# Mutating a minibinder against I-spanin

The target was I-spanin from Ermolyevavirinae, possibly a single domain of it.

Target sequence: MFNPYVIIGVLSVSLAGAGYFGYYQTKQLGAAEAKLEAANLEIKNKEATITQLQIENGKIIEKAQRYQADVQRVQIEKDRIKEKSIKDLGRVEKIAKRKSKLYEKLINKDYKNTQRQLEELTQ

Starting binder sequence: SRRAIRLLRRQERTLRRIERAIDSGALSPENRIRAFRLFARVRMQTVILLVIAEEREGADSEEYRQIKRVFDLVARLLNN

Predicted complex (target, then binder):
């Protein structure tokens, strides 16, 4: 004779087991979906960061190229000025020895103007 | 001659300030060229001033030595 309480007990345990596994799988699926959404958001944020770094890297390269061009231009002008200064130095010394009185009057004015221009560079 | 020495010491200080500005990268490329052009002008002026100071006060004078300090400084700056 089948005992109704045994049948009800077996069915109740089976239903509770099925309910538990269904709840557990739904919870794991929700957790996996949340992890996937977080990963997708992180990928999008990293893509935006990479794009911004590429823009900033391009600006850095352009600045470096401009700096190198400026260094070369400054060096060329320095070499030109230095060469001219050496050529003129001996000539100016010889003329100053012959005409020191004339040069004294002219140099005082030029000296003051030169000092003013030097001080402008320090502001 | 004391006034001349004060002006020359002021110029020496100004040149050293410009040197520090160049070394620290504070000057634009245009202003570095202007500075170098002014160094060359100061070098030429100090040659003329050395001739005048030697004639008037001799090579042993304080004025001559102060002009020589400025000349040597700016000659070094031109070789940088």
């Amino acid at each position: 004779m089948f005992n109704p309480y045994v049948i009800i007990g077996v069915l109740s345990v089976s239903l509770a087991g099925a309910g538990y596994f269904g709840y557990y799988q739904t919870k794991q699926l929700g957790a996996a979906e949340a992890k996937l959404e977080a990963a997708n958001l992180e990928i999008k944020n990293k893509e935006a960061t990479i794009t911004q770094l590429q823009i900033e890297n391009g600006k850095i390269i352009e600045k470096a190229q401009r700096y190198q061009a400026d260094v070369q231009r400054v060096q060329i002008e320095k070499d030109r000025i230095k060469e001219k200064s050496i050529k003129d130095l001996g000539r100016v010394e010889k003329i100053a020895k012959r005409k020191s009185k004339l040069y004294e009057k002219l140099i005082n004015k030029d000296y003051k103007n030169t000092q003013r221009q030097l001080e402008e560079l320090t502001q | 001659s004391r006034r001349a020495i004060r002006l020359l010491r002021r110029q020496e200080r100004t040149l050293r300030r410009i040197e520090r500005a160049i070394d620290s990268g504070a000057l634009s490329p245009e202003n570095r060229i202007r500075a170098f052009r002014l160094f060359a002008r100061v070098r030429m002026q100090t040659v003329i001033l050395l001739v005048i100071a030697e004639e008037r006060e001799g090579a042993d004078s304080e004025e001559y030595r102060q002009i020589k300090r400025v000349f040597d400084l700016v000659a070094r700056l031109l070789n940088n």

Every structure and change in binding described here was predicted by computation, and none was measured.

Trial 1. The sequence containing isoleucine 18 to methionine and phenylalanine 36 to tyrosine was predicted to bind about as tightly as the starting design, which remained the baseline. On binder helix 1, Met18 kept the target's Leu121 and Thr122 but lost Leu118. On helix 2, Tyr36 stayed against the target's Lys78 and exchanged Ile81 for Val74.

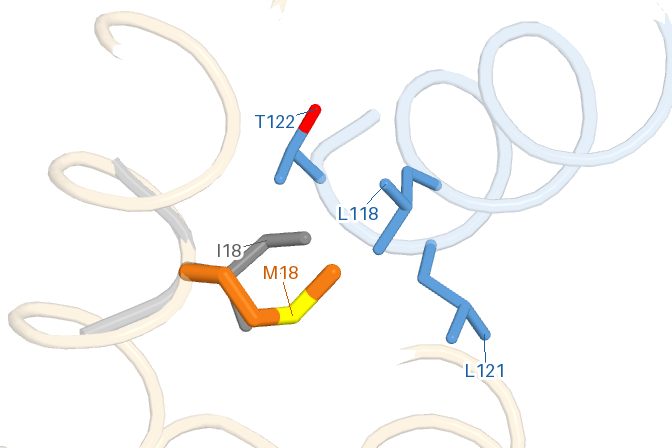
Isoleucine 18 to methionine, with the old side chain gray, the new one orange, and target Leu118, Leu121 and Thr122 blue. The close-ups each come from a single predicted structure, whose polar contacts are dashed; the discussion ignores those that don't recur across predictions.

Trial 2. With phenylalanine 36 to tyrosine and leucine 38 to lysine, the binder was modelled to grip the target better, and it became the baseline. Lys38, on helix 2, preserved leucine's packing against target Gln117 and Leu118 and added a hydrogen bond to Gln117. Tyr36 kept target Lys78 but lost Ile81. The new bond may have helped, although neither mutation was tested alone.

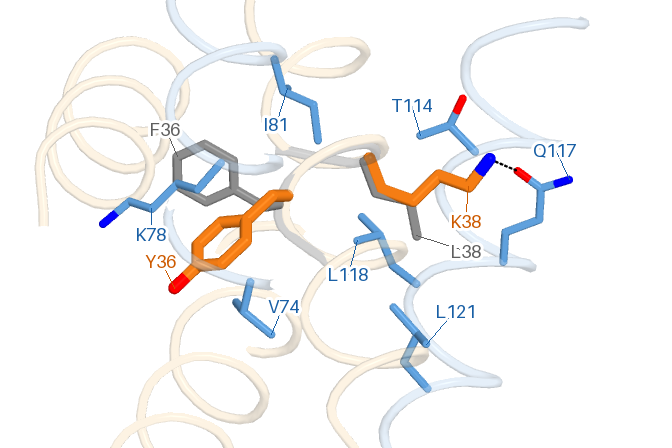
Leucine 38 to lysine and phenylalanine 36 to tyrosine, with target Lys78, Ile81, Gln117 and Leu118.

Trial 3. When proline 29 to tyrosine and methionine 44 to tryptophan were introduced, predicted binding was greatly weakened, and the baseline stood. On helix 2, Pro29 had rested against target Asp70 and Met44 against Val92. The mutant could not be placed reliably on the target, so crowding by the larger rings was only a conjecture.

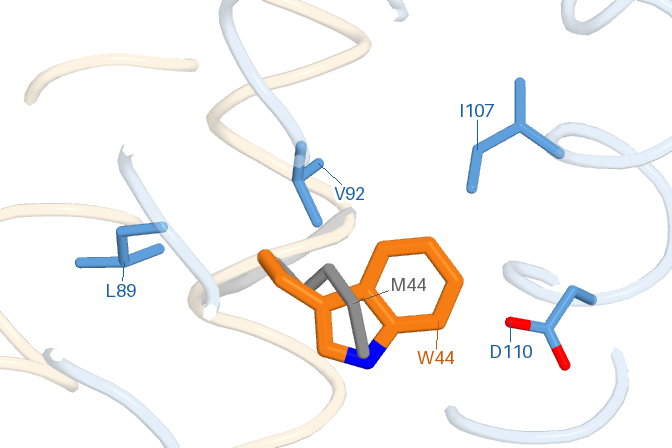
Methionine 44 to tryptophan, with target Leu89, Val92, Ile107 and Asp110.

Trial 4. Compared with the baseline, valine 42 to serine with isoleucine 48 to methionine came out equivalent in predicted binding and was not kept. Position 42 on helix 2 only grazed the target with either side chain. Met48 lost target Tyr103 but retained Val92, Ala96 and Ile107, suggesting that this nonpolar patch could accept another hydrophobic shape.

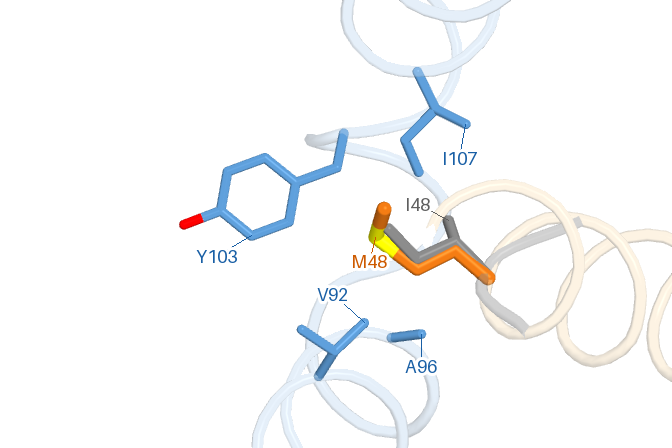
Isoleucine 48 to methionine, with target Val92, Ala96, Tyr103 and Ile107.

Trial 5. For leucine 27 to isoleucine with tyrosine 36 to aspartate, computed affinity fell far below the baseline, and both were dropped. Binder loop residue 27 lost its faint contact with target Leu121. Asp36 still lay against target Lys78 but formed no salt bridge. A short carboxylate may have been a poor substitute for a broad aromatic ring.

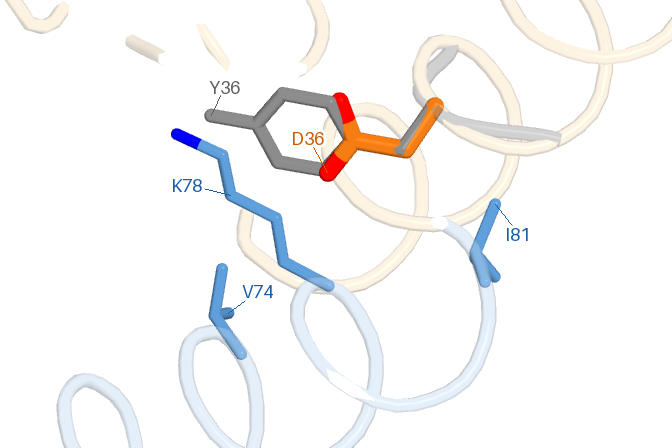
Tyrosine 36 to aspartate, with target Val74, Lys78 and Ile81.

Trial 6. With isoleucine 33 to lysine and arginine 56 to asparagine, the modelled binder appeared to bind less tightly, leaving the baseline unchanged. Lys33 kept target Val74 and Glu77 but also met Arg73, another positive residue. At the far end of helix 2, Asn56 replaced a salt bridge to target Glu104 with a hydrogen bond. Either change could have reduced electrostatic attraction.

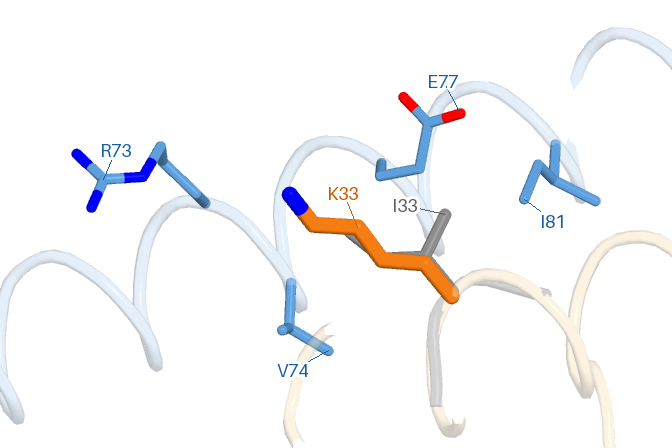
Isoleucine 33 to lysine, with target Arg73, Val74 and Glu77.

Trial 7. The sequence containing threonine 14 to leucine and phenylalanine 39 to tyrosine bound with essentially unchanged predicted tightness and was not adopted. On helix 1, Leu14 kept target Glu119 but gave up threonine's hydrogen bond to Gln115 and packing on Leu118. Binder residue 39 lost a marginal touch on target Leu118. The contacts did not explain why these losses cost so little.

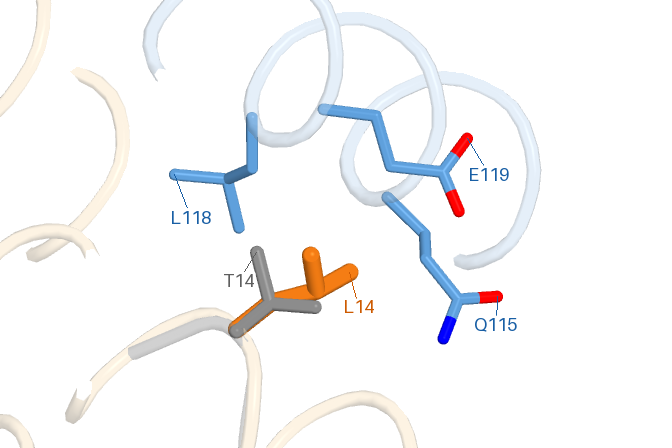
Threonine 14 to leucine, with target Gln115, Leu118 and Glu119.

Trial 8. With glutamine 11 to asparagine and tyrosine 36 to phenylalanine, the binder's predicted grip was worse, and the baseline stayed. On helix 1, Asn11 hydrogen-bonded to target Tyr111 and Gln115 but, being one carbon shorter, no longer reached Leu118. Phe36 regained target Ile81. The shorter reach, the missing tyrosine hydroxyl or both may have been responsible.

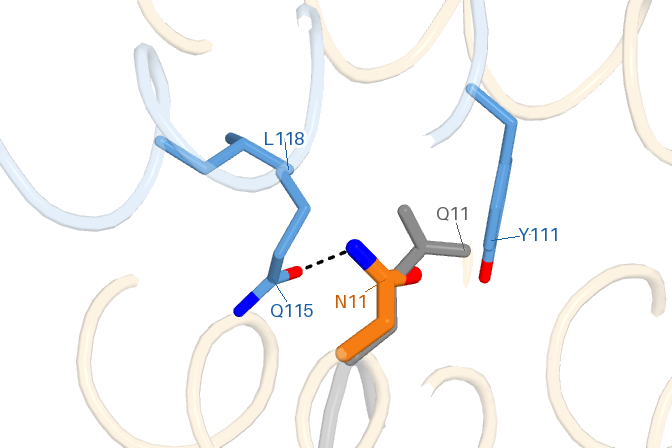
Glutamine 11 to asparagine, with target Tyr111, Gln115 and Leu118.

Trial 9. When arginine 32 to glutamine and glutamate 55 to glutamine were introduced into helix 2, predicted binding improved, and both joined the baseline. Gln32 packed against target Val74 as arginine had. Gln55 kept the hydrogen bond to target Ser100 and added one to the backbone of Lys97. An amide can donate to a backbone carbonyl whereas a carboxylate cannot, which offered one explanation; removing a positive charge near the target's Arg73 and Lys78 offered another.

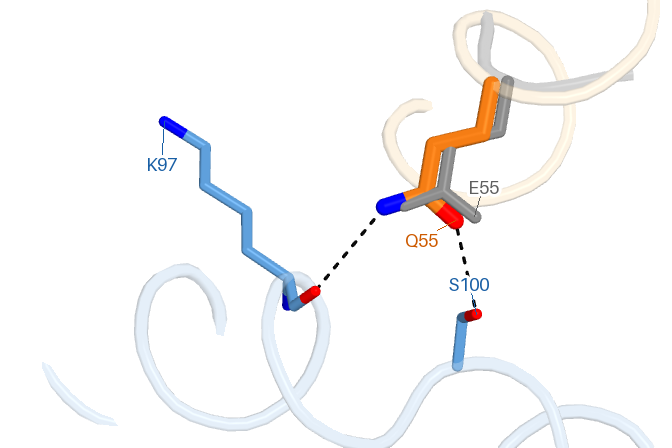
Glutamate 55 to glutamine, with target Lys97 and Ser100.

Trial 10. Against the baseline, lysine 38 to leucine with methionine 44 to isoleucine came out better in predicted binding, and both were carried forward. The restored Leu38 still packed against target Gln117 and Leu118, so lysine's hydrogen bond seemed dispensable. Ile44 touched target Asp88, Leu89 and Val92, just as methionine had. Its less flexible side chain may have suited that patch, but no new contact accounted for the gain.

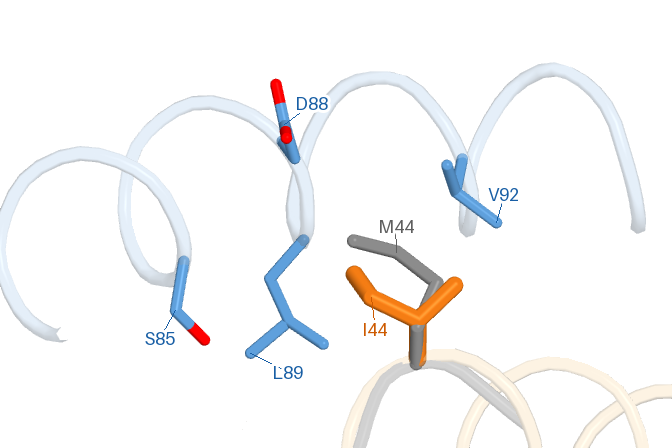
Methionine 44 to isoleucine, with target Asp88, Leu89 and Val92.

Trial 11. For tyrosine 36 to aspartate with glutamine 45 to tyrosine, expected affinity was sharply diminished, and the baseline was retained. In the middle of helix 2, Gln45 had hydrogen-bonded to target Thr114 and to the side chain and backbone of Asp110. Tyr45 packed in the same region without those bonds. Asp36 formed a salt bridge with target Lys78, apparently too little to offset what the pair removed.

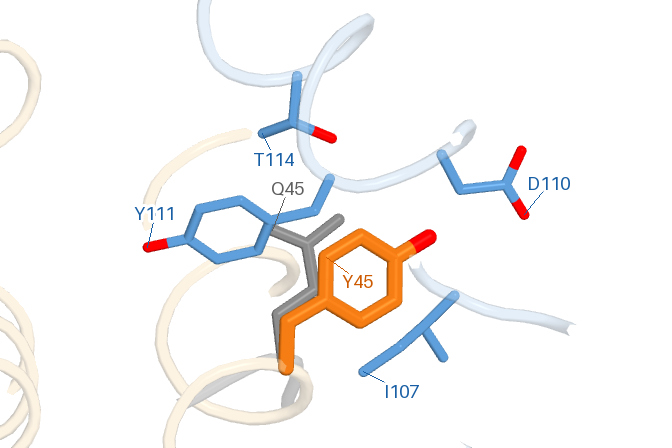
Glutamine 45 to tyrosine, with target Ile107, Asp110, Tyr111 and Thr114.

Trial 12. With arginine 37 to leucine and isoleucine 52 to asparagine, both on helix 2, the binder appeared to bind far less tightly in the prediction and was set aside. Leu37 preserved the contact with target Ile81. Asn52 stayed against target Glu104 and gained a hydrogen bond to the backbone of Ser100. That bond may not have repaid the cost of stripping water from an amide, though losing Arg37 could also have mattered.

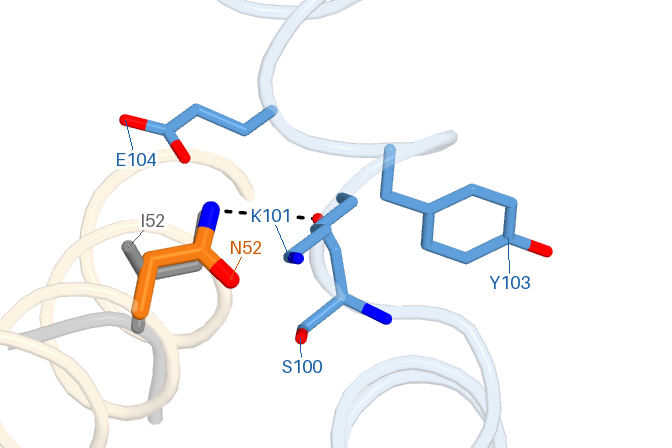
Isoleucine 52 to asparagine, with target Ser100, Tyr103 and Glu104.

Trial 13. The sequence containing glutamine 11 to phenylalanine and tyrosine 36 to phenylalanine was predicted to bind much more loosely and was discarded. Phe11 packed against target Tyr111, Thr114, Gln115 and Leu118 but could not reproduce glutamine's hydrogen bonds to Tyr111 and Gln115. Phe36 traded target Val74 for Ile81. Together with trial 8, this suggested that position 11 needed both reach and polarity, although Phe36 confounded both comparisons.

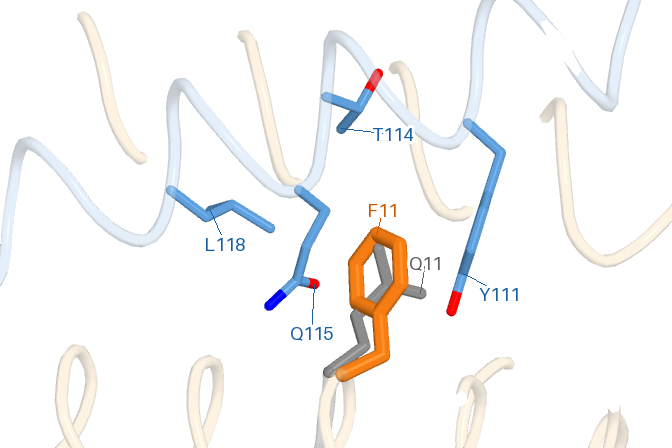
Glutamine 11 to phenylalanine, with target Tyr111, Thr114, Gln115 and Leu118.

Trial 14. With leucine 15 to glutamate and valine 51 to aspartate, the modelled grip was far worse, and the baseline held. On helix 1, residue 15 lost its packing against target Leu118. On helix 2, residue 51 left target Ala96 and Lys97 for a hydrogen bond to Ser100. Both mutations put charge where nonpolar side chains had packed, a likely source of the loss.

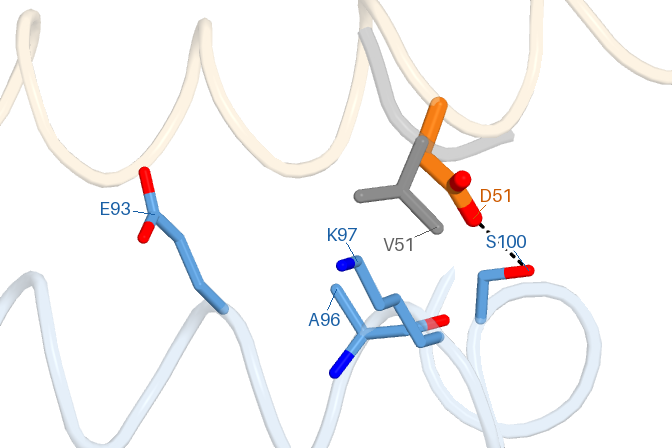
Valine 51 to aspartate, with target Ala96, Lys97 and Ser100.

Trial 15. When proline 29 to alanine and tyrosine 36 to arginine were introduced, computed binding weakened greatly, and neither was kept. Ala29 maintained the contact with target Asp70. Arg36 lost target Val74 and brought its positive charge close to Lys78, probably causing repulsion. The salt bridge from binder Glu30 to target Arg73 also disappeared.

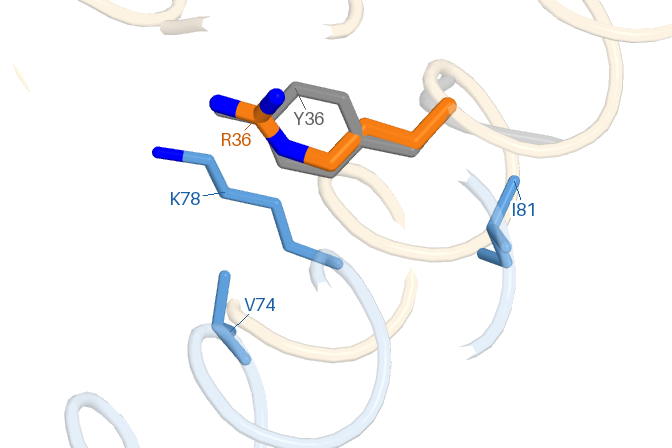
Tyrosine 36 to arginine, with target Val74, Lys78 and Ile81.

Trial 16. Relative to the baseline, arginine 10 to glutamate with arginine 56 to isoleucine came out worse in predicted binding and was dropped. On helix 1, Glu10 turned a salt bridge with target Glu119 into a meeting of negative charges. Ile56 lost the salt bridge to target Glu104 and scarcely reached it. As in trial 6, removing Arg56 accompanied a loss, but its share was unresolved.

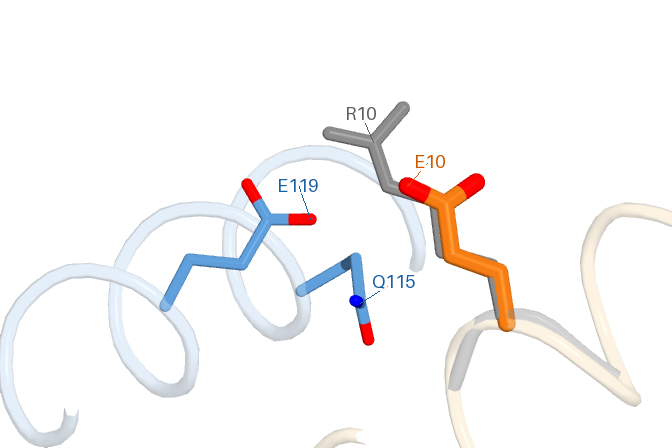
Arginine 10 to glutamate, with target Gln115 and Glu119.

Trial 17. For phenylalanine 39 to valine with alanine 40 to glutamate, predicted affinity was greatly diminished, and the baseline remained. On helix 2, residue 39 lost its light contact with target Leu118. Ala40 had only brushed target Ile81 and Ser85, whereas Glu40 pressed against them and approached Asp88. Added bulk and charge repulsion were plausible causes, as was loss of the binder's phenylalanine ring.

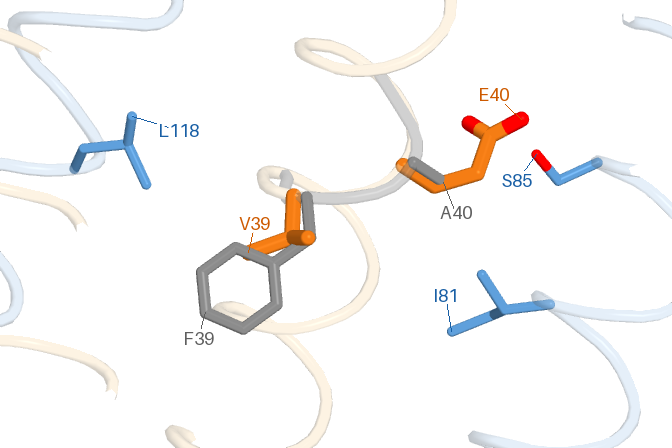
Alanine 40 to glutamate and phenylalanine 39 to valine, with target Ile81, Ser85 and Leu118.

Trial 18. With glutamate 30 to lysine and isoleucine 33 to alanine, the modelled binder appeared to bind far less tightly and did not replace the baseline. Near the start of helix 2, the charge reversal removed the salt bridge to target Arg73, while the small Ala33 hardly reached Val74 and Glu77. Together they probably loosened this end of the interface.

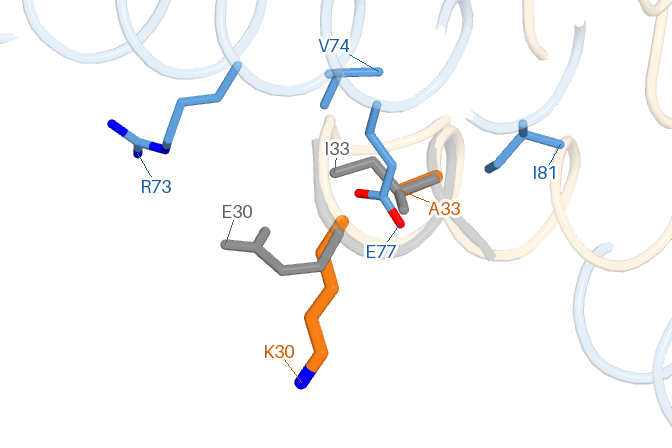
Isoleucine 33 to alanine and glutamate 30 to lysine, with target Arg73, Val74 and Glu77.

The best design overall came from trial 10 and was predicted to bind far better than the start, with a confidently modelled interface. It carried arginine 32 to glutamine, phenylalanine 36 to tyrosine, methionine 44 to isoleucine and glutamate 55 to glutamine.

Final binder sequence: SRRAIRLLRRQERTLRRIERAIDSGALSPENQIRAYRLFARVRIQTVILLVIAEQREGADSEEYRQIKRVFDLVARLLNN

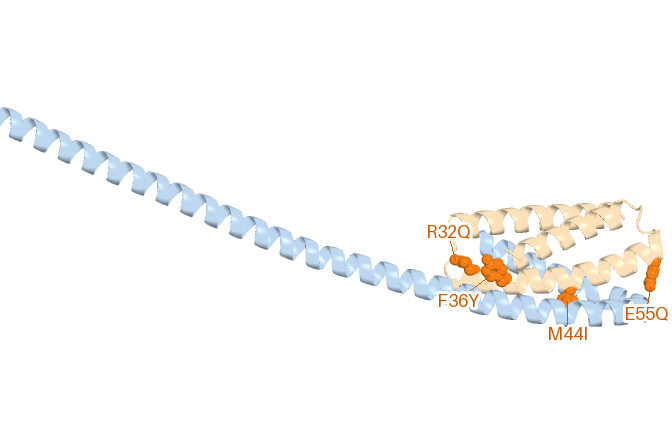
The final complex, with the target pale blue, the binder pale orange and the side chains that differ from the start as orange spheres.

Because mutations came in pairs, the preferences of single positions remained inferences. The predictions favored nonpolar packing along the target's helices: binder Leu15 and Leu38 against target Leu118, Ile33 against Val74, Ile44 and a hydrophobic residue 48 around Val92, Val51 against Ala96, and Ile52 against Glu104. At binder position 36 they favored tyrosine, lying against target Val74 and Lys78.

For polar contacts, they favored binder glutamines at 11, 45 and 55, bonding respectively to the target's Tyr111 and Gln115, Asp110 and Thr114, and Lys97 and Ser100. They also favored keeping binder Arg10, Glu30 and Arg56 opposite target Glu119, Arg73 and Glu104. The changes to avoid, by these predictions, were charge at binder positions 15, 36, 40 and 51, large rings at 11, 44 and 45, and charge reversal at 10 or 30.